# Reshaping a minibinder against a bacterial pyrophosphokinase

The starting design was a 68-residue minibinder, four strands and a helix, that laid its sheet against bacterial 2-amino-4-hydroxy-6-hydroxymethyldihydropteridine pyrophosphokinase. All structures and outcomes here were computed, with no assay behind them.

Target sequence: MSGEHVFVSIGTNLGDRAGHLAFALRRLGALPGTRLEALSPVYETDPVGPPPQGPYLNAVASLRTRLAPRALLAALLGIERDAGRDRGVRNAARTLDLDVLLYGDLVLDEPGLVVPHPRLAERAFVLEPLAALAPARVHPLLGETIAALAERVRDPAAVRPWLGDDAAWRASLALGSTG

Starting design: MKLRKGKKVKKYKNLQAGISKDKNLFVFVTFYYEDGSTELKFEEPKKVTEEEAEKLFEKFKKEAEEAV

Here is the predicted structure of the unmutated complex.
């Protein structure tokens, strides 16, 4: 199967977080020329800064896609829009955030399209799930492995394995995070 | 669950379940095929009791084990 190996972060913190995650995965898998290949373990993460928000679910999906980077970005924005994200209210909590983290080994810096994601190396909530999928992958601009970047920003108090909203019973279902 | 036609599964990884506030169960797993490709499988979230969640997860896990 042809196509570029791409990593997309998924974040959601409002309403039915599991439902929004599933919506994102369904839509990613339905993109033209695209196969949804894997999902990292899901993490529950603390939001950064004001306004006060509940915790996020964060994960990283790997895709194989023939969509060009700008076409993929446009498709992701469409998925976010359909999930009911309110872009007109600055303090409205977000339903779904989708970001391109890596697109093959490309380095792009164009208006509205920066790949690798410009803040990837700073974000534990993205690096932890990305390292679970692709620890040995080298950041094409920084020259370091994803595992090394993740270790530098590791914050287990703020980025925790997800147990679900009513997770008292979930402990019996404890799943390995990664192999 | 429905897997790629004509491909043999080598193993699976990252079988995980979560349940939302509305009691919707979400399950997923990644299959690794003998040809080196991978495929994520997940089911639409389903509203469940705790007992149903355990049964559905065990059914999903058994199907993944049988695919290998």
């Amino acid at each position: 199967m042809s196509g570029e190996h791409v990593f997309v972060s998924i974040g959601t913190n409002l309403g039915d977080r599991a439902g929004h995650l599933a919506f994102a995965l369904r839509r990613l898998g339905a993109l033209p020329g695209t196969r949804l290949e894997a999902l990292s373990p899901v993490y529950e993460t603390d939001p950064v800064g004001p306004p006060p928000q509940g915790p996020y679910l964060n994960a990283v999906a790997s895709l194989r896609t023939r969509l060009a980077p700008r076409a993929l970005l446009a498709a992701l924005l469409g998925i976010e829009r359909d999930a009911g994200r309110d872009r007109g209210v600055r303090n409205a909590a977000r339903t779904l955030d989708l970001d391109v983290l890596l697109y093959g080994d490309l380095v792009l810096d164009e208006p509205g399209l920066v790949v690798p994601h410009p803040r990837l190396a700073e974000r534990a909530f993205v690096l932890e799930p990305l390292a679970a999928l692709a620890p040995a992958r080298v950041h094409p601009l920084l020259g370091e492995t994803i595992a090394a970047l993740a270790e530098r920003v590791r914050d287990p108090a703020a980025v925790r394995p997800w147990l679900g909203d009513d997770a008292a019973w979930r402990a019996s279902l404890a799943l390995g995070s990664t192999g | 669950m429905k897997l790629r036609k004509g491909k043999k599964v080598k193993k699976y990884k990252n079988l995980q379940a979560g349940i939302s506030k509305d009691k919707n169960l979400f399950v997923f797993v990644t299959f690794y095929y003998e040809d080196g490709s991978t495929e994520l499988k997940f089911e639409e979230p389903k509203k469940v009791t705790e007992e149903e969640a355990e049964k559905l997860f065990e059914k999903f896990k058994k199907e993944a084990e049988e695919a290998v």

The binder's Phe26, Phe28, Leu40 and Phe42 covered a hydrophobic patch that included target Leu21, Ala22, Leu25, Leu39 and Val42. On one side, its fourth strand made backbone hydrogen bonds with target Glu37. On the other, its helix met target Trp169 and Leu173. Each candidate was a variant of the running best binder.

## 1. L15N+A17Y+F42M

Binder Leu15 grazed target Leu175, Ala17 hydrogen-bonded through its backbone to target Arg170, and Phe42 lay against target Leu25 and Arg26. The variant was predicted to be a far worse binder than the starting design and was dropped. It could not be placed reliably. Tyrosine may have crowded a small site, but no change was tested alone.

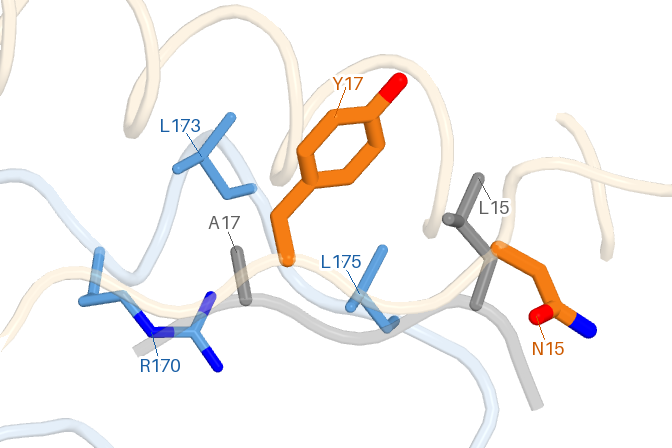
A17Y and L15N, laid onto the earlier pose, with old side chains gray, new ones orange, and target Arg170, Leu173 and Leu175 blue. In every panel, a dashed line is a polar contact in that particular model; the text counts only contacts that most of the models share.

## 2. K13E+I19L+K21N

Binder Lys13 had no lasting contact. Ile19 and Lys21 made backbone hydrogen bonds to target Asp165, and Ile19 also touched target Trp169. The computed binding call was essentially no change, so the starting design stayed. Leu19 kept the tryptophan contact and Asn21 only brushed the aspartate, suggesting that the lost hydrogen bonds were dispensable or compensated.

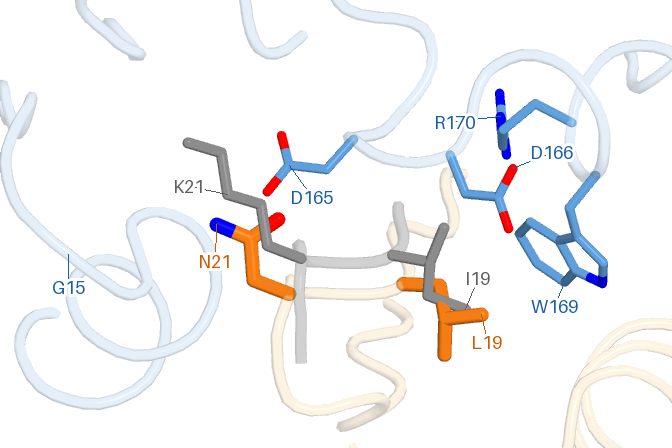
I19L and K21N with target Asp165, Asp166 and Trp169.

## 3. S20D+K21N+L40V

Binder Ser20 hydrogen-bonded to target Asp16, and Lys21 to target Asp165. Leu40 sat among target Leu25, Leu36, Ala38 and Leu39, pairing backbones with Glu37. Relative to the running best, these changes were predicted to favor complex formation, and all were carried forward.

Asp20 hydrogen-bonded to the backbone of target Arg17 and Ala18, at the start of a helix. A carboxylate suits such exposed amides, which may have outweighed repulsion from target Asp16. Asn21 and Val40 kept only some of the old contacts, though the credit could not be divided.

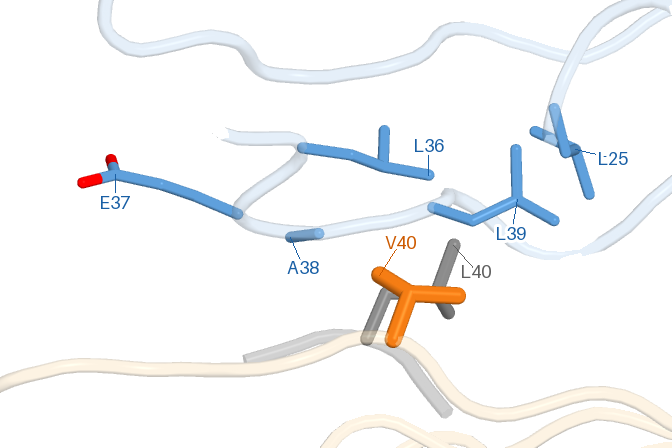
L40V with target Leu25, Leu36, Glu37, Ala38 and Leu39.

## 4. S37T

Binder Ser37, on the fourth strand, just reached target Arg35. According to the structural model, S37T left binding about the same, and it was not kept. Thr37 touched target Met1, but a contact with a presumably mobile chain end was probably worth little.

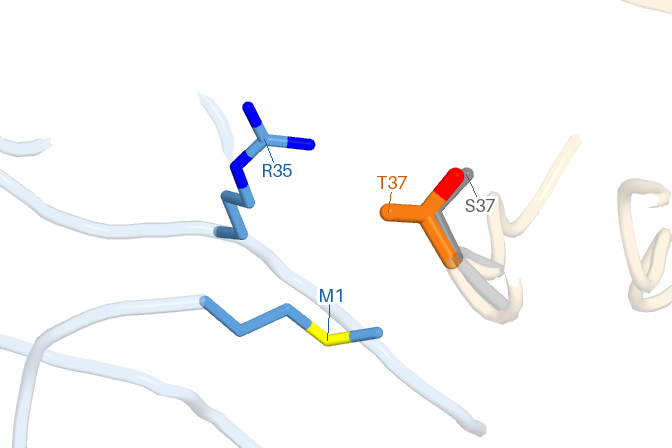
S37T with target Met1 and Arg35.

## 5. N14E+F28L+T30R

Binder Asn14 hydrogen-bonded to the backbone of target Leu39, Phe28 covered target Leu39, Ser40 and Val42, and Thr30 met target Ala38. Set against the running best, the variant was a far weaker predicted binder and was discarded. No dependable complex emerged. Shrinking a central aromatic and adding charges beside it could each have hurt.

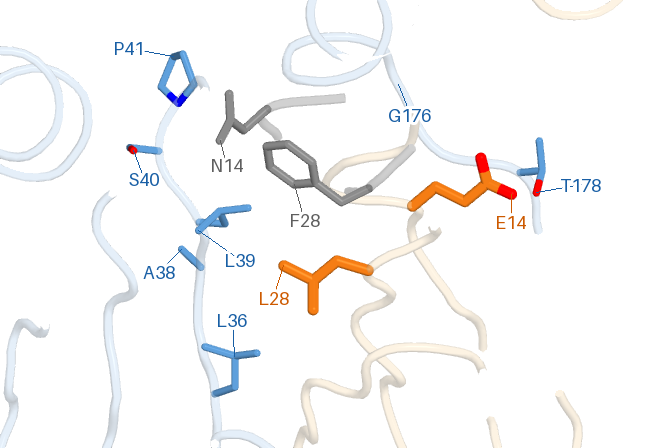
F28L and N14E with target Ala38, Leu39, Ser40 and Pro41.

## 6. G18M

Binder Gly18, on the second strand, lay just within reach of target Trp162. G18M was modelled as a far worse binder than the running best, so glycine stayed. Methionine reached target Val42 and Trp162, but binder Phe26 lost target Leu21 and Trp162. The added bulk probably displaced a ring that was already well seated.

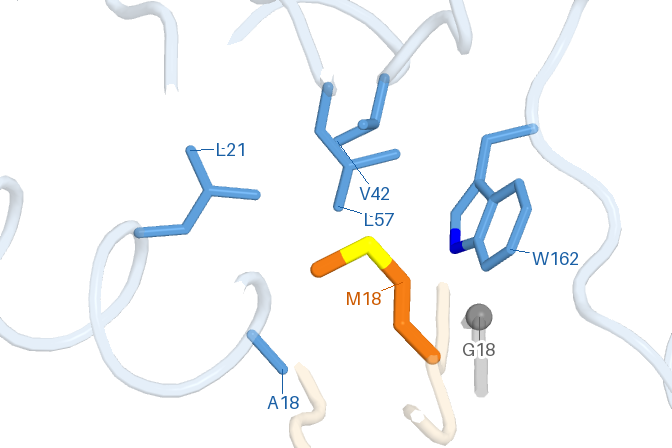
G18M with target Leu21, Val42 and Trp162.

## 7. N14K+S37G+E54Y

Binder Asn14 held the backbone of target Leu39, while Ser37 and Glu54 skimmed target Arg35 and Trp169, respectively. The computed binding call was a large loss, and nothing was kept. The binder's position became uncertain. Losing the asparagine's hydrogen bond would fit candidate 5 too, although glycine could also have loosened the strand.

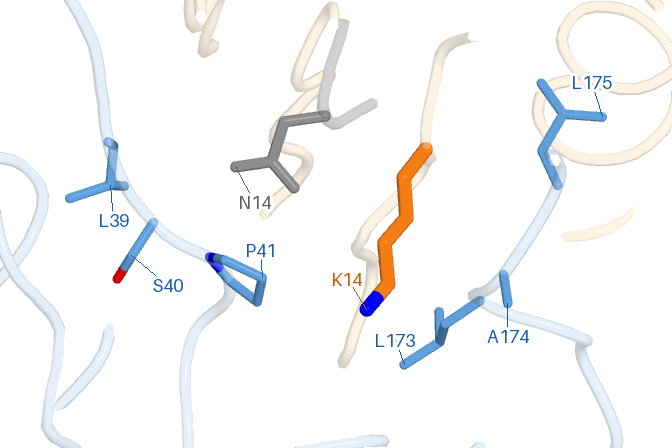
N14K with target Leu39, Ser40 and Pro41.

## 8. S37D+E50L+K61Q

Binder Ser37 grazed target Arg35, Glu50 rested on target Trp169 near the like-charged Asp166, and Lys61 had no regular partner. In the prediction, these changes seemed to leave complex formation unaffected, and the running best stood. Asp37 formed a salt bridge with target Arg35, and Leu50 met target Ala168 and Trp169. Losses elsewhere, including binder Asp20's hydrogen bond to target Ala18, may have cancelled those gains.

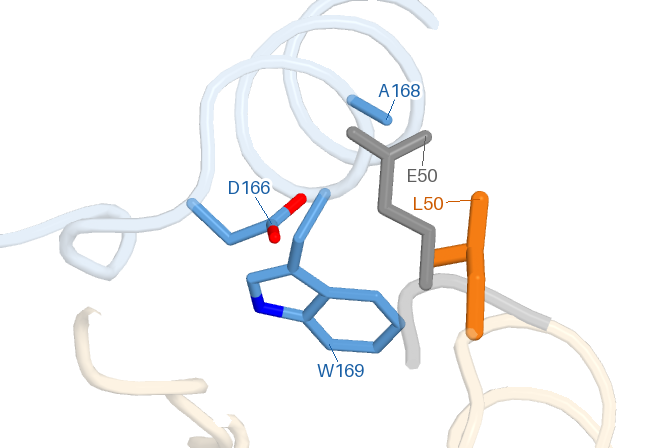
E50L with target Asp166, Ala168 and Trp169.

## 9. I19L

Binder Ile19, on the second strand, leaned on target Trp169. According to the structural model, I19L increased binding, and it joined the running best. Leu19 only brushed target Trp162 in this prediction, so the contacts did not explain the gain. The same change had been part of the neutral candidate 2, in a different background.

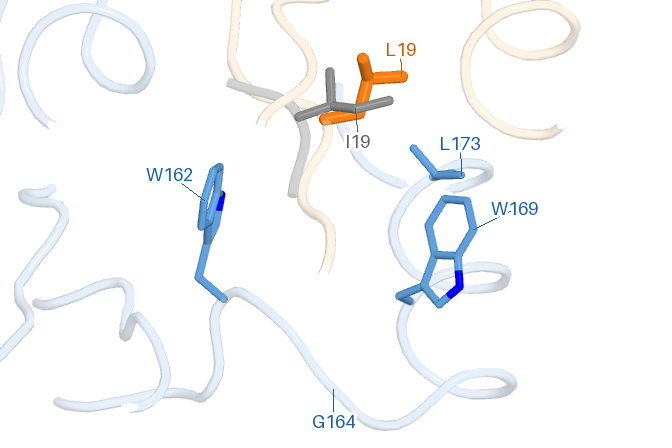
I19L with target Trp162, Trp169 and Leu173.

## 10. K13E+E39Q+P45Y

Binder Lys13 had no persistent partner, Glu39 grazed target Glu37, and Pro45 sat against target Ala18, Gly19 and Ala22. Set against the running best, the variant was a stronger predicted binder and replaced it.

Glu13 skimmed target Ser177, Gln39 still grazed target Glu37, and Tyr45 made no lasting contact. The binder shifted, bringing Asn14 against target Ser40 and moving Asp20 from a salt bridge with target Arg17 onto Ala18 and Gly19. The benefit may have come from this reseating, which could not be traced to one change.

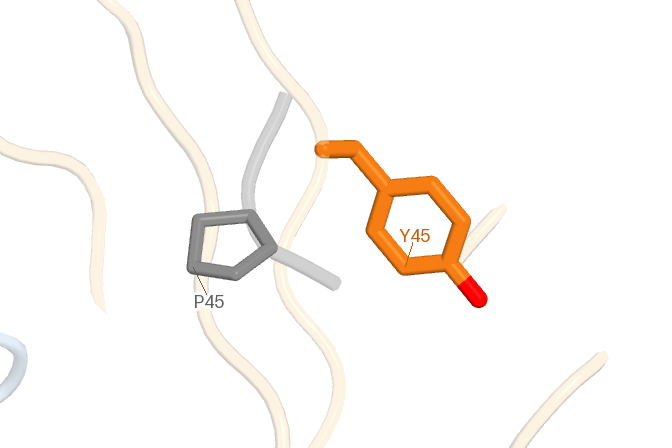
P45Y, with the old binder laid onto the new pose and no target residue close enough to draw.

## 11. D20E+N21V+F26E

Binder Asp20 touched target Ala18 and Gly19, Asn21 made a backbone hydrogen bond to target Asp16, and Phe26 nestled among target Ala18, Leu21, Ala22 and Trp162. The variant was predicted to be a far worse binder than the running best and was dropped. It found no convincing placement. My main suspect was Glu26, since burying a carboxylate among nonpolar groups is costly.

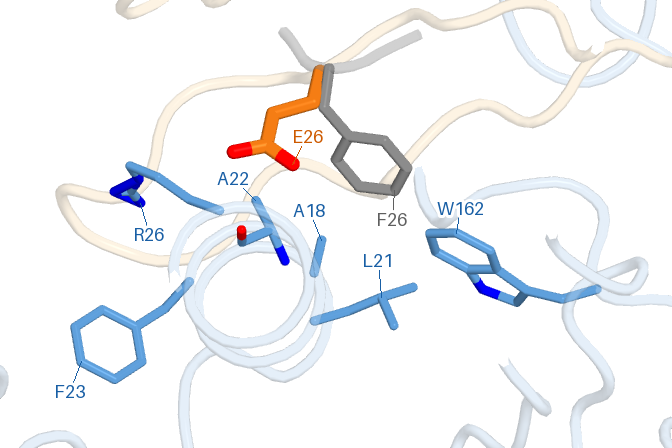
F26E, laid onto the earlier pose, with target Ala18, Leu21, Ala22 and Trp162.

## 12. Q16F+L19W+E44G

Binder Gln16 hydrogen-bonded to the backbone of target Val42, Leu19 now rested on target Trp169, and Glu44 formed a salt bridge with target Arg26. The computed binding call was a large loss, leaving the running best in place. The complex was too uncertain to read, but removing polar anchors while adding bulky rings plausibly spoiled the fit.

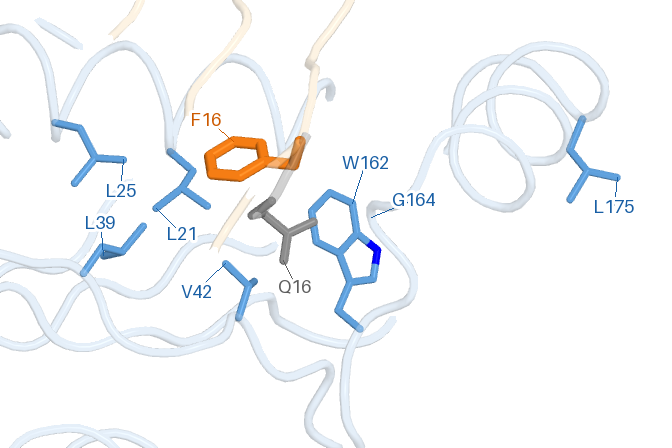
Q16F with target Val42, Trp162 and Leu175.

## 13. Q16V+T30V+E50N

Binder Gln16 and Thr30 hydrogen-bonded to the target backbone at Val42 and Leu39, respectively, and Glu50 touched target Trp169. Relative to the running best, the changes were predicted to disfavor complex formation and were not kept. Val16 met target Trp162 and Val30 retained target Ala38, but both hydrogen bonds vanished, and Asn50 left target Trp169. Nonpolar contact seemed a poor substitute where the target's backbone offered polar partners.

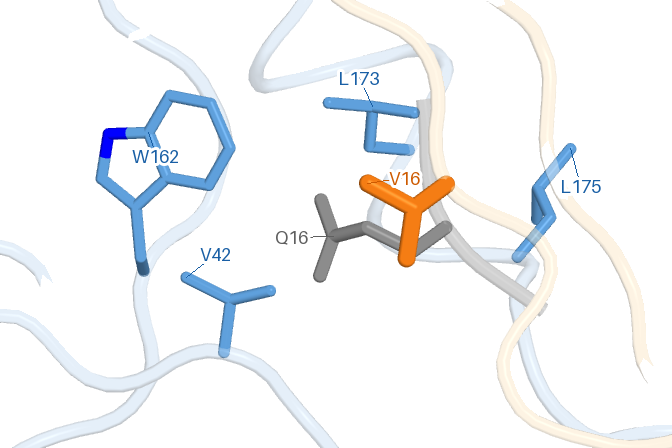
Q16V with target Val42, Trp162 and Leu175.

## 14. Y12R+D22R+E65V

Binder Tyr12 lay against target Thr178, Asp22 sat near the like-charged target Asp16, and Glu65 had no stable contact. According to the structural model, these changes greatly decreased binding, and they were discarded. Arg22 reached target Gly15 and Asp16, but Arg12 held nothing, and the binder shifted, losing contacts with target Ala18, Ser40 and Val42. Any relief of repulsion was apparently outweighed.

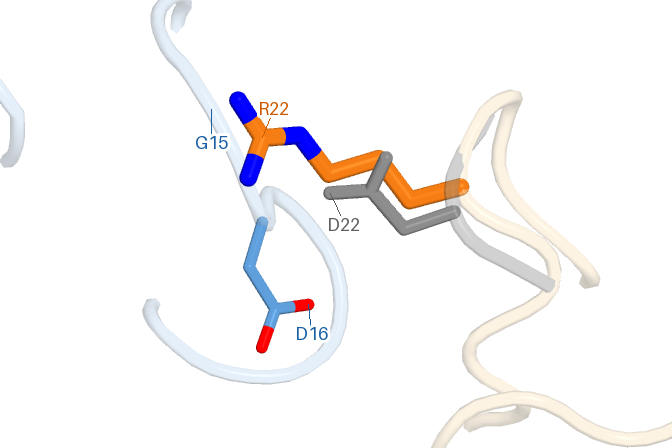
D22R with target Gly15 and Asp16, the old binder laid onto the new pose.

## 15. L19E

Binder Leu19 lay against the ring of target Trp169. Set against the running best, L19E was a weaker predicted binder, so leucine stayed. Glu19 still touched the tryptophan, while binder Tyr12 lost target Thr178. A carboxylate was probably ill suited to an aromatic surface with target Asp166 nearby.

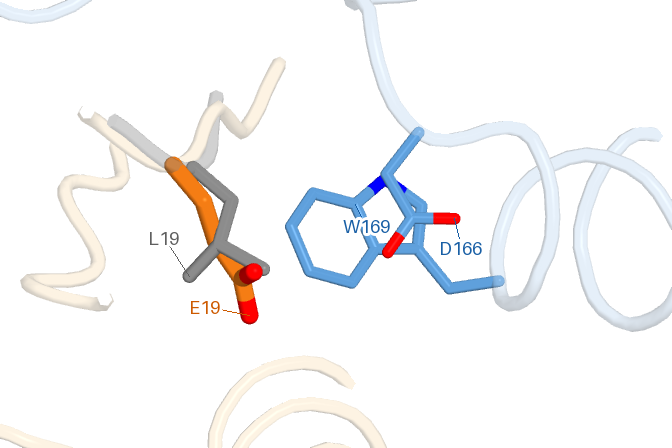
L19E with target Asp166 and Trp169.

## 16. L15S+A17R+D20H

Binder Leu15 paired backbones with target Gly176, Ala17 touched target Trp169, and Asp20 met target Ala18 and Gly19. The variant was modelled as a far worse binder than the running best and was set aside. No trustworthy arrangement appeared. Arginine may have been too large for the alanine's site, and histidine may have suited the helix start less well.

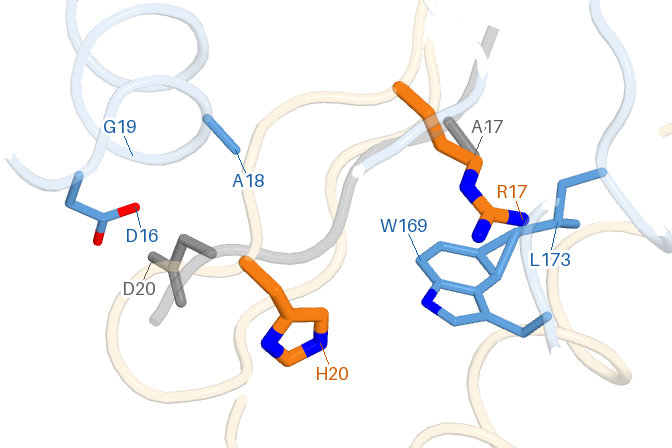
A17R and D20H, laid onto the earlier pose, with target Asp16, Ala18, Gly19 and Trp169.

## 17. L15D+A17V+E54D

Binder Leu15 hydrogen-bonded through its backbone to target Gly176, while Ala17 and Glu54 both touched target Trp169. The computed binding call was a large loss, and the changes were dropped. In a shifted pose, Asp15 only grazed target Ala174, and binder positions 17, 19 and 54 all lost target Trp169. Breaking up that cluster was a likely cause.

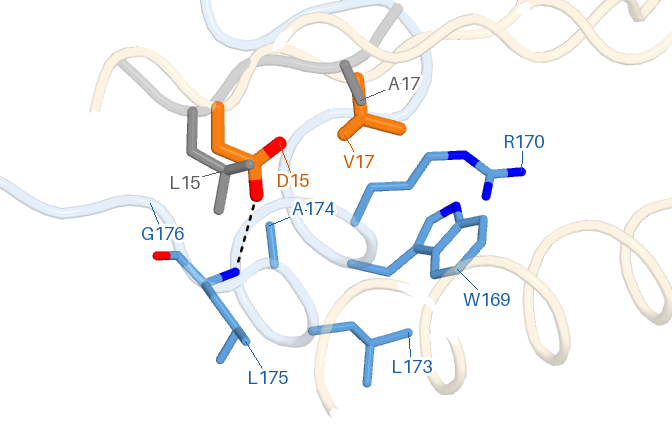
L15D and A17V with target Trp169, Ala174 and Gly176.

## 18. E13N+D22E+F42Y

Binder Glu13 skimmed target Ser177, Asp22 neighboured target Asp16, and Phe42 covered target Ala22, Leu25 and Arg26. Relative to the running best, the changes were predicted to strongly disfavor complex formation, and none was kept. Tyr42 retained the ring's contacts and added a hydrogen bond to the backbone of target Arg26, Glu22 met target Gly15, and Asn13 had no partner. As in candidate 14, the binder shifted and lost contacts with target Ala18, Ser40 and Val42. Both candidates replaced Asp22, hinting that it helped set the pose.

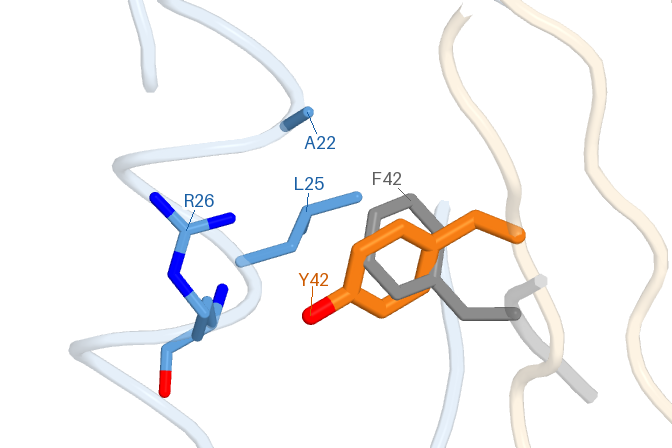
F42Y with target Ala22, Leu25 and Arg26.

## The final design

The best design was candidate 10, carrying K13E+I19L+S20D+K21N+E39Q+L40V+P45Y. It was predicted to bind far better than the start, with a confidently modelled interface.

Final sequence: MKLRKGKKVKKYENLQAGLDNDKNLFVFVTFYYEDGSTQVKFEEYKKVTEEEAEKLFEKFKKEAEEAV

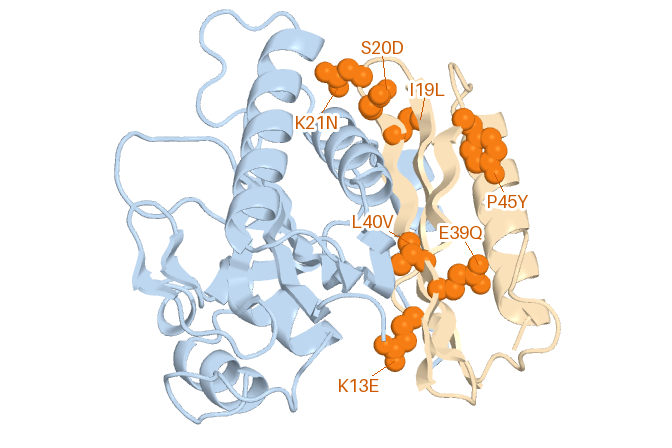
The final complex, with the target pale blue, the binder pale orange and side chains that differ from the start as orange spheres.

## What this target wants

The predictions favored a hydrophobic centre, with binder Phe26, Phe28, Val40 and Phe42 covering the target helix around Ala22 and Leu25 and the strand from Leu36 to Leu39. Beside it, they favored a small Ala17 and an aliphatic Leu19 against target Trp169, backed by binder Leu25, Glu50 and Glu54, with Gly18 leaving room for Phe26.

Around that centre, the favored design kept polar anchors: binder Asn14 and Thr30 to the backbone of target Leu39, Gln16 to the backbone of target Val42, Glu44 to target Arg26, and Asp20 at the start of the target helix. These were changed only in groups, so their individual worth remained an inference.

The clearest things to avoid were bulk at binder position 18 and negative charge at 19, each tested alone. Grouped changes also argued against enlarging binder Ala17 or replacing its central phenylalanines, polar anchors or Asp22. New peripheral contacts from binder position 37 brought no predicted gain, and an added contact seemed to count for less than keeping the whole sheet well seated.